# Fitting a nanobody to an Arf-GAP domain

How does a binder cover a surface where acids, bases and greasy side chains lie close together? Burying a polar group costs it its water, and a charge that attracts one neighbour may repel the next. A nanobody (VHH) faces this problem on the Arf-GAP domain of Xenopus laevis Arf-GAP with GTPase, ANK repeat and PH domain-containing protein 1. Every structure and outcome here is a prediction, with no experimental measurement behind it.

Target sequence: ALALQSIRNLPGNSHCVDCDAQSPDWASLNLGALMCIECSGIHRNLGTHLSRVRSLDLDDWPPELIKVMSAIGNELANSVWEGSSQGHVKPCSESPREEKERWIRAKYEQRLFLSPLPCRD

Starting nanobody: EVKLVESGGGLVQPGGSLRLSCAASGFTIKDYFVGWYRQTPGKQRDLVADITDEGNTLYGDSVKGRFTISRDNTKNTVYLQMNSLKPEDTAVYYCAAISVVNGGLKYWGQGTQVTVSS

Predicted starting complex, target first:
């Protein structure tokens, strides 16, 4: 209980990583990020190699997964994944699902918005 | 008044099949994600499969390719077809639903026992 609340309290985790909807309750283990239920549904289309979805409310959480989520958070994740919008408009919580899907696929499948990484090729 | 009722559990031999049903009453599943979770004594609950309101599915690694989740909104029911069952699939299987439109509203069933033993 306290460990899960600490995840929710990480910088950026009060809002969905992809659309800024309040109080996200779904996690992506690969990204270390929290997202709203609608965006979590879209992430399932990315495949588990890109986004492995888990519910904070419905799933039990072993300590090793809590550690993974505690290490990142939405602010840090987006410092990497949303370095530049490349002319795309980020959706808000009220945006149509189709717009959220276009953004999410561009972001994670196409890696269109990445900041320059410190590692070489 | 509002509930999810699981059915279809039982004893089956390795390699066998079962079909679980999760019937909702008191609400419609149309705007819900519905999933199956399982738990063995002393272990944490694991996601088996879930299906979104739009039909997108997610499977746990240990069941992918063997289990199929589906929904029938006209019967207000979600199904889990379990093929090629193994002893490690033995668990209590729970159905859970969470609202897409009222995001915190969730329901759990009482669970149904699945036992895979020779």
């Amino acid at each position: 209980a306290l460990a899960l609340q600490s995840i929710r309290n990480l910088p950026g985790n009060s809002h969905c990583v992809d659309c800024d909807a309040q109080s996200p309750d779904w996690a992506s283990l690969n990204l270390g990020a929290l997202m709203c239920i609608e965006c979590s549904g879209i992430h399932r289309n990315l495949g588990t190699h890109l986004s492995r979805v888990r519910s904070l409310d419905l799933d039990d959480w072993p300590p090793e997964l809590i550690k993974v989520m505690s290490a990142i958070g939405n602010e840090l994740a987006n410092s990497v994944w949303e370095g530049s919008s490349q002319g795309h408009v980020k959706p808000c919580s009220e945006s149509p699902r189709e717009e959220k899907e276009r953004w999410i696929r561009a972001k994670y499948e196409q890696r269109l918005f990445l900041s320059p990484l410190p590692c070489r090729d | 008044e509002v509930k999810l009722v699981e059915s279809g559990g039982g004893l089956v031999q390795p390699g066998g099949s079962l079909r679980l049903s999760c019937a909702a009453s008191g609400f419609t599943i149309k705007d819900y994600f519905v999933g199956w979770y399982r738990q063995t004594p002393g272990k944490q609950r694991d996601l088996v499969a879930d299906i979104t309101d739009e039909g997108n599915t997610l499977y746990g690694d240990s069941v992918k390719g063997r289990f199929t989740i589906s929904r029938d909104n006209t019967k207000n029911t979600v199904y889990l077809q379990m093929n090629s069952l193994k002893p490690e699939d033995t668990a209590v299987y729970y159905c859970a639903a969470i609202s897409v439109v009222n995001g915190g509203l969730k329901y759990w069933g009482q669970g149904t026992q699945v036992t895979v033993s020779s």

Numbering runs sequentially along each chain, without an antibody scheme. Each variant is made from the incumbent, the best nanobody so far, and compared with it.

## 1. Phe33→Leu

What happens when Phe33→Leu removes an aromatic ring from CDR1?

The variant is level by the score, so the starting design stays. Leucine keeps the ring's contacts with target Trp26 and Ile37 but misses Gly41 and Arg44, apparently at little net cost here.

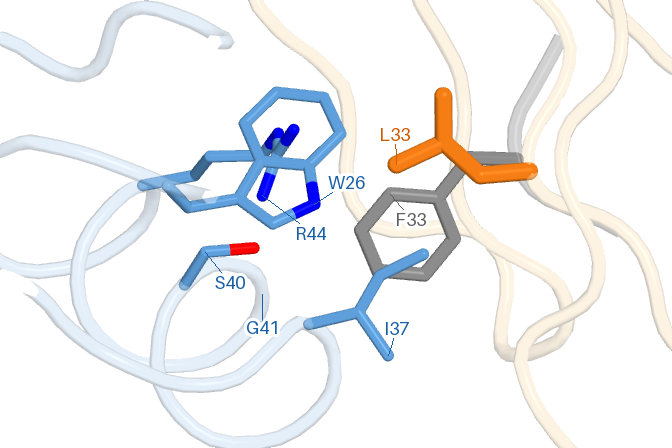
Phe33→Leu, with the old side chain gray, the new one orange and target residues, including Trp26 and Ile37, blue. These views use one predicted model apiece and draw its polar contacts as dashes; some don't hold up in repeat predictions, and the text doesn't count them.

## 2. Leu58→Met

How does Leu58→Met, a longer, more flexible side chain in CDR2, fare?

It is far inferior by the score and is dropped. Leucine rests against target Arg44, whereas the methionine variant cannot be placed reliably on the target, so contacts offer no explanation.

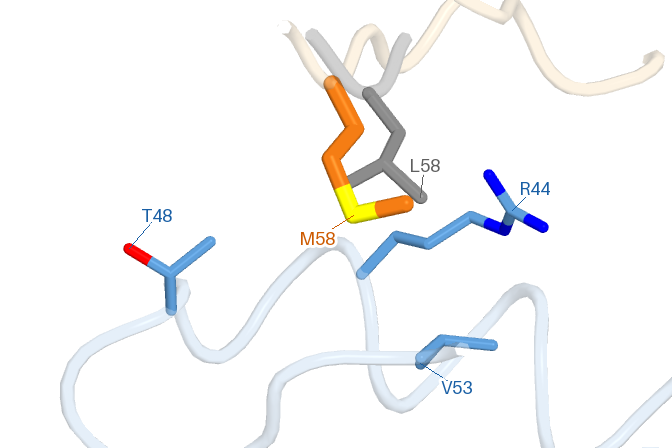
Leu58→Met beside target Arg44, Thr48 and Val53.

## 3. Phe33→Tyr/Asp53→Glu

What comes of Phe33→Tyr/Asp53→Glu, which adds a hydroxyl in CDR1 and lengthens an acid in CDR2?

The modelled interface deteriorates, and neither edit is kept. Tyr33 hydrogen-bonds to the backbone of target Ile37 but leaves Trp26, Gly41 and Arg44. Binder position 53 trades a salt bridge with target Arg97 for a place near the like-charged Glu38, and the whole nanobody shifts. Either edit could be responsible.

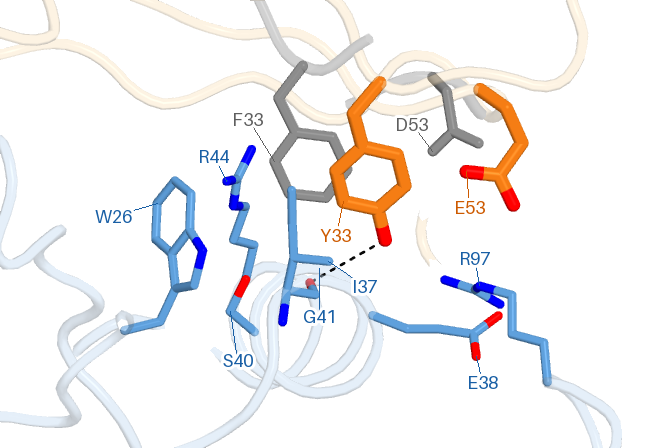
Phe33→Tyr/Asp53→Glu with target Trp26, Ile37, Glu38 and Arg97.

## 4. Asn56→Val/Leu58→Gln

What if Asn56→Val/Leu58→Gln swaps the polar and nonpolar character of two CDR2 positions?

This variant is predicted to bind far more tightly and becomes the incumbent. Val56 gives up a hydrogen bond to target Asn45 and leans on Arg44. Gln58 still touches target Arg44, but also reaches Val53 and hydrogen-bonds to its backbone. In the framework, Tyr37 gains a bond to target Asp59. This pair alone cannot show which edit matters.

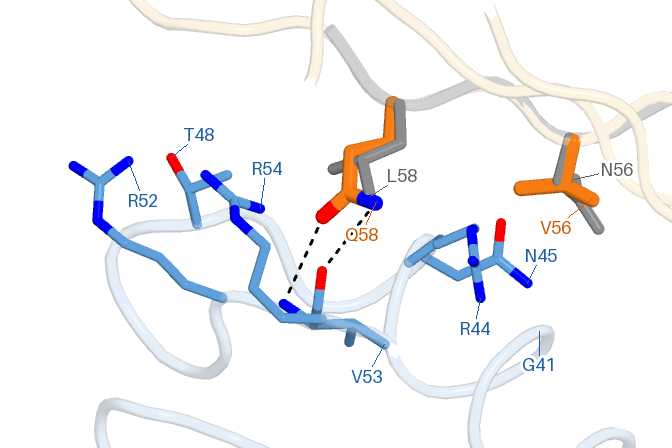
Asn56→Val/Leu58→Gln with target Arg44, Asn45 and Val53.

## 5. Val56→Asn/Gln58→Ile

Where does Val56→Asn/Gln58→Ile lead, with the amide back at 56 and a branched hydrocarbon at 58?

The modelled interface deteriorates sharply, and the incumbent stands. Asn56 recovers its bond to target Asn45, while Ile58 keeps only the contact with target Arg44. Isoleucine's side chain cannot hydrogen-bond to the target's Val53 backbone, a plausible cause, although the edits come together.

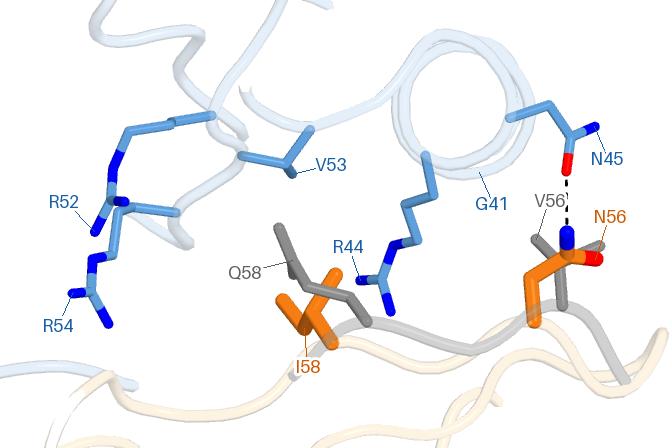
Val56→Asn/Gln58→Ile with target Arg44, Asn45 and Val53.

## 6. Thr52→Asp

What does an extra negative charge in CDR2, from Thr52→Asp, do?

The variant is predicted to bind much more weakly and is discarded. Threonine lies against target Arg44; aspartate instead forms a salt bridge with Arg97. Binder Glu54 now sits near target Glu38, and binder Tyr37 loses target Asp59. Lost packing and charge repulsion probably outweigh the new bridge.

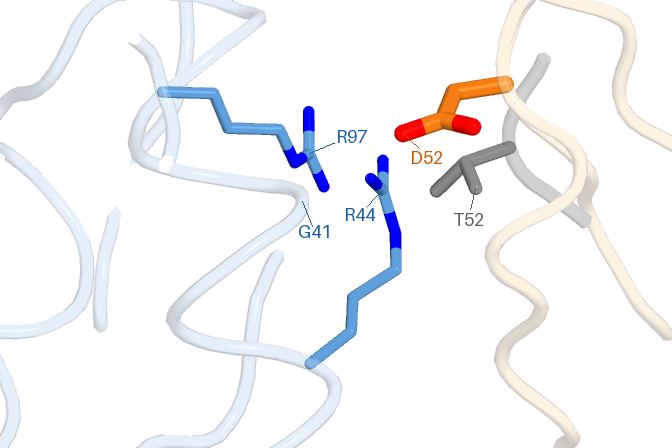
Thr52→Asp with target Gly41, Arg44 and Arg97.

## 7. Phe33→Leu

How does Phe33→Leu behave now that the binder carries Val56 and Gln58?

Here it is inferior by the score, so phenylalanine stays. Leucine again holds target Trp26 and Ile37 while losing Gly41 and Arg44. This time binder Ile98 and Lys106 also come away from target Leu58, which may explain the different result.

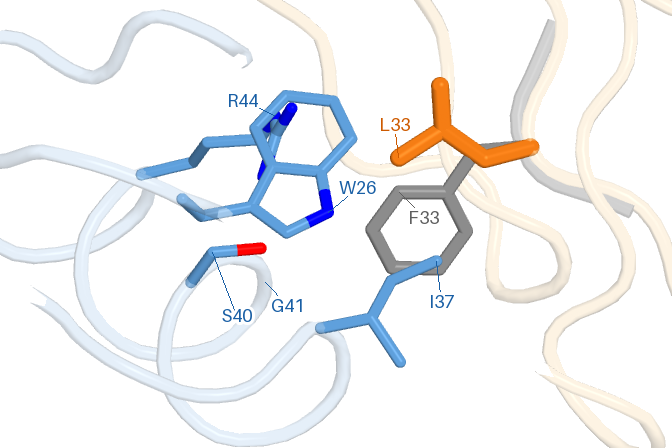
Phe33→Leu with target Trp26, Ile37, Gly41 and Arg44.

## 8. Phe33→Leu/Gly103→Ser

And with a CDR3 edit alongside it, as Phe33→Leu/Gly103→Ser?

The modelled interface improves slightly, and both edits are carried forward. Leu33 makes the same contacts as in the previous variant, so the difference appears to come from Ser103. The contacts do not show why: glycine only grazes target Asp57, and serine only grazes Asp25.

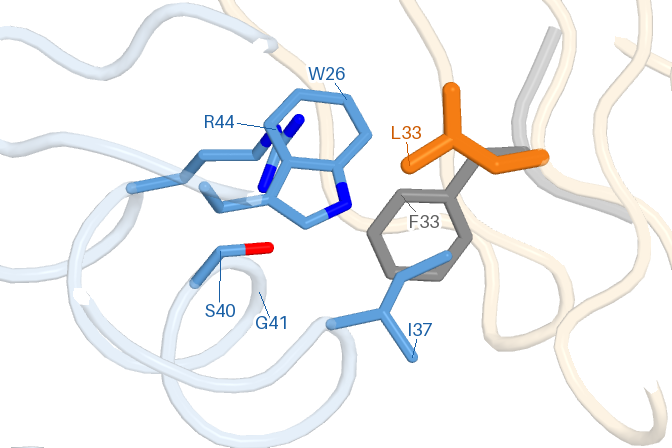
Phe33→Leu, one edit of this pair, with target Trp26, Ile37 and Arg44.

## 9. Glu54→Tyr

What follows when Glu54→Tyr replaces a CDR2 acid with a neutral ring?

Predicted binding is tighter, making this the incumbent. Glutamate forms a salt bridge with target Arg97 but also lies close to the target's acidic Glu38. Tyrosine stays against the arginine without that repulsion, which seems worth more than the bridge. Framework Arg45 also gains a hydrogen bond to the backbone of target Leu58.

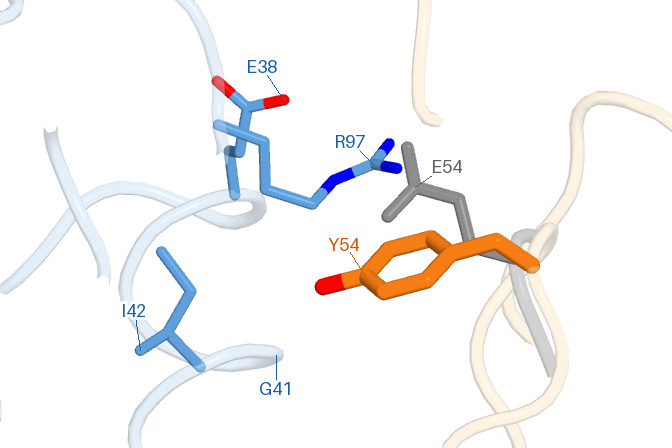
Glu54→Tyr with target Glu38, Ile42 and Arg97.

## 10. Gln58→Ile

What is the effect of Gln58→Ile on its own?

By the score it is far inferior, and glutamine remains. Isoleucine preserves the packing against target Arg44 but loses the backbone bond at Val53, and framework Leu47 parts from target Arg54. Nonpolar contact alone appears to be a poor substitute at this CDR2 position.

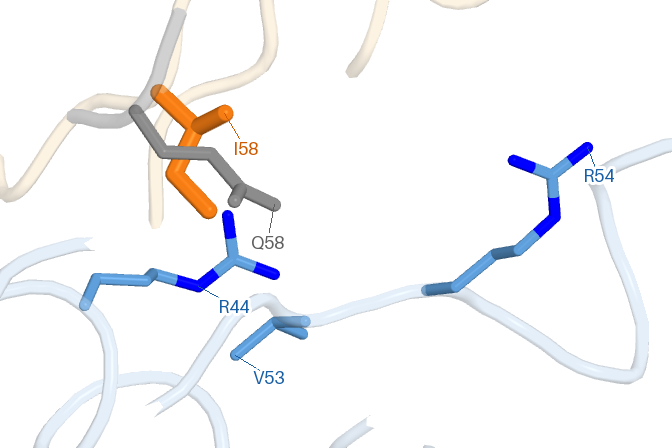
Gln58→Ile with target Arg44, Val53 and Arg54.

## 11. Gln58→Ser/Ser99→Gly

What results from Gln58→Ser/Ser99→Gly, which trims side chains in CDR2 and CDR3?

The variant is far inferior by the score and is set aside. In the incumbent, Gln58 bonds to the target's Val53 backbone, while Ser99 merely brushes target Ile37. Serine at 58 may be too short for that bond, but with paired edits and no trustworthy model of the complex, the cause stays open.

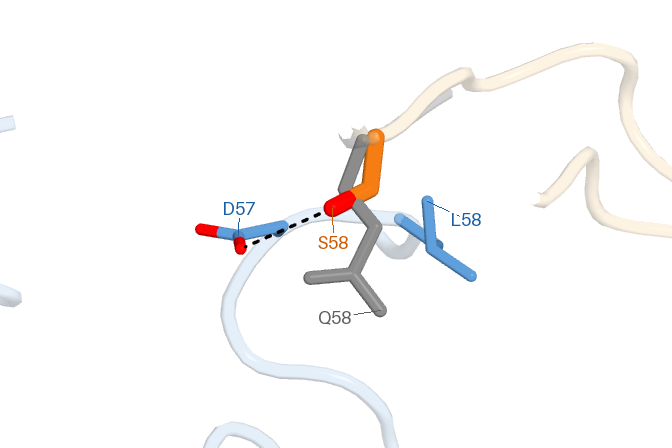
Gln58→Ser, with the old binder laid onto the new pose and target Asp57 and Leu58 drawn.

## 12. Val56→Asn

How does Val56→Asn compare when Gln58 stays in place?

Predicted binding is essentially unchanged, so valine is retained. Valine touches target Arg44 and Asn45; asparagine keeps the first contact and hydrogen-bonds to Asn45 and the Gly41 backbone. Those bonds may only repay the cost of shedding water. The tie suggests that Gln58 supplies most of the gain in variant 4.

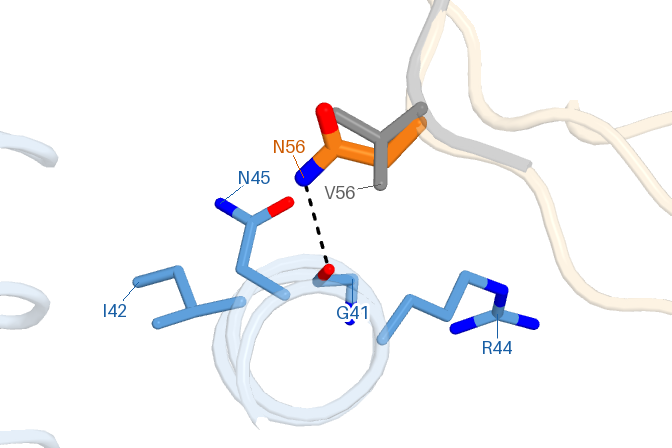
Val56→Asn with target Gly41, Arg44 and Asn45.

## 13. Val56→Ser

What about a small hydroxyl side chain there, through Val56→Ser?

The modelled interface deteriorates, leaving the incumbent in place. Serine touches target Arg44 and bonds to Asn45, but may fill the space less well than valine or asparagine. The framework also suffers: Arg45 loses its salt bridge to target Asp60, and Leu47 its contact with target Arg54.

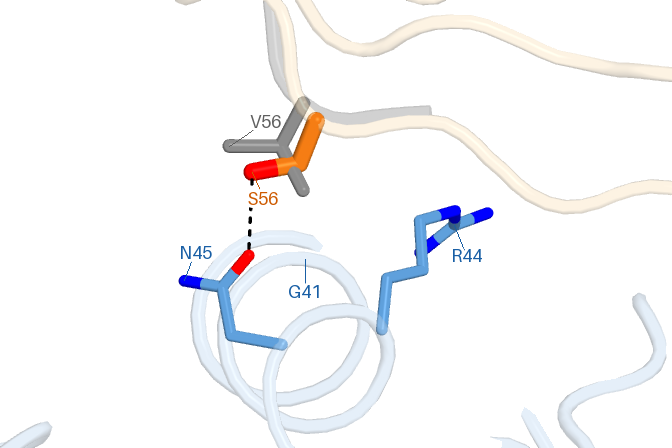
Val56→Ser with target Gly41, Arg44 and Asn45.

## 14. Gln58→Asp

What happens when Gln58→Asp puts an acid beside target Arg44?

Much weaker binding is predicted, and the edit is not kept. Aspartate touches the arginine without forming a salt bridge, and the bond to the target's Val53 backbone disappears. Shorter than glutamine and lacking its hydrogen-bond donor, it is probably unable to make that link.

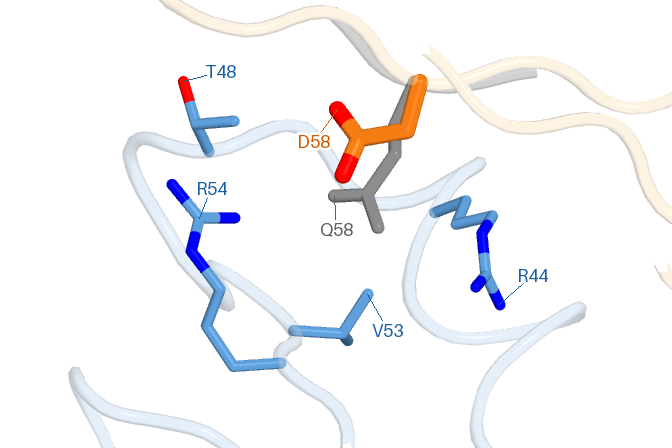
Gln58→Asp with target Arg44, Val53 and Arg54.

## 15. Val56→Asp

How does the same acid fare nearby, as Val56→Asp?

It is slightly superior by the score and becomes the incumbent. Where valine only touches target Arg44 and Asn45, aspartate lies against Gly41 and Arg44, hydrogen-bonds to Asn45 and forms a salt bridge with Arg97. The cost of stripping water from a charge may keep the gain small.

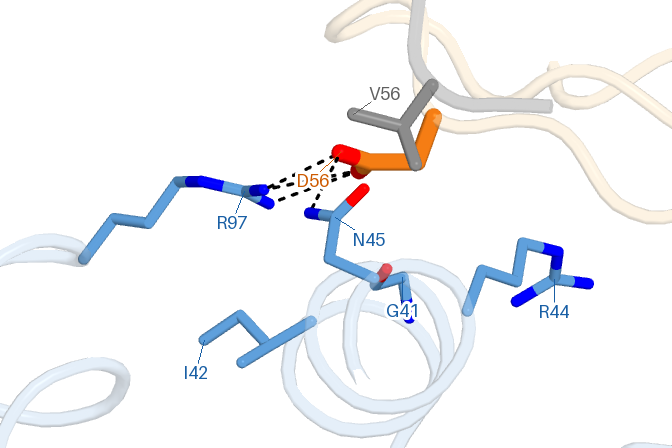
Val56→Asp with target Gly41, Arg44, Asn45 and Arg97.

## 16. Tyr54→Gln/Lys106→Phe

What does Tyr54→Gln/Lys106→Phe do, taking a ring from CDR2 and adding one to CDR3?

The two designs are about even by the score, so the incumbent stays. Gln54 keeps tyrosine's contact with target Arg97 and hydrogen-bonds to both it and Glu38. Phe106 settles against target Asp57 and Leu58, which lysine scarcely reaches, while binder Leu47 loses target Arg54. The edits may each be neutral or may cancel.

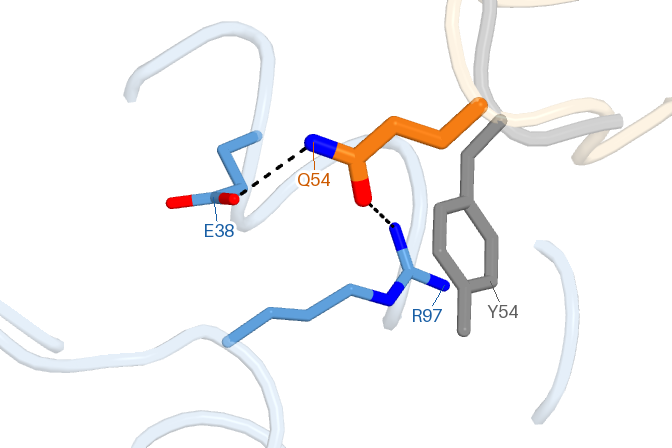
Tyr54→Gln with target Glu38 and Arg97.

## What does this target want from a binder?

The best design overall is variant 15, which is predicted to bind far more tightly than the start and has a confidently modelled interface. It carries Phe33→Leu/Glu54→Tyr/Asn56→Asp/Leu58→Gln/Gly103→Ser.

Final nanobody: EVKLVESGGGLVQPGGSLRLSCAASGFTIKDYLVGWYRQTPGKQRDLVADITDYGDTQYGDSVKGRFTISRDNTKNTVYLQMNSLKPEDTAVYYCAAISVVNSGLKYWGQGTQVTVSS

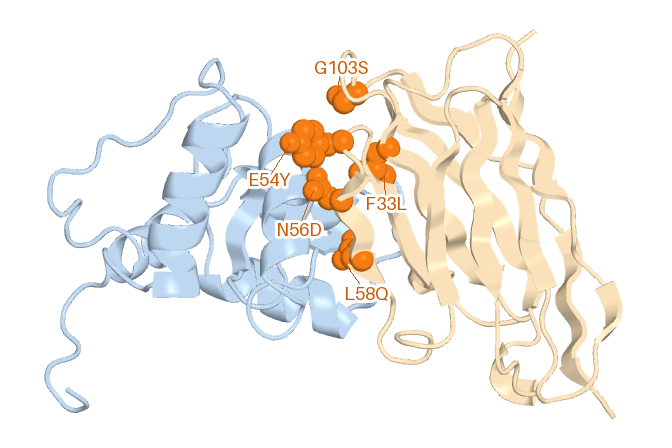
The final complex, with the target pale blue, the binder pale orange and side chains that differ from the start as orange spheres.

The predictions favor a CDR2 fitted around target Arg44, with binder Asp50 supplying a salt bridge and Thr52 packing alongside. The clearest preference is for glutamine at binder position 58, long enough to lie along that arginine and hydrogen-bond to the target's Val53 backbone. At position 54, near target Glu38 and Arg97, a neutral residue such as tyrosine is favored over glutamate. Position 56 accepts valine or asparagine and slightly prefers aspartate.

Nonpolar contacts surround this core. Binder position 33 covers target Trp26 and Ile37, as phenylalanine or, depending on the other edits, leucine. Binder Tyr37, Ala96, Ile98 and Trp108 gather around target Leu58, while framework Arg45 and Asp61 pair with target Asp60 and Arg52, although no variant tests these positions.

The predictions disfavor hydrophobic or short replacements for Gln58, aspartate at 52 and serine at 56. They favor an added acid only where it finds a partner while preserving the packing and backbone bonds around it.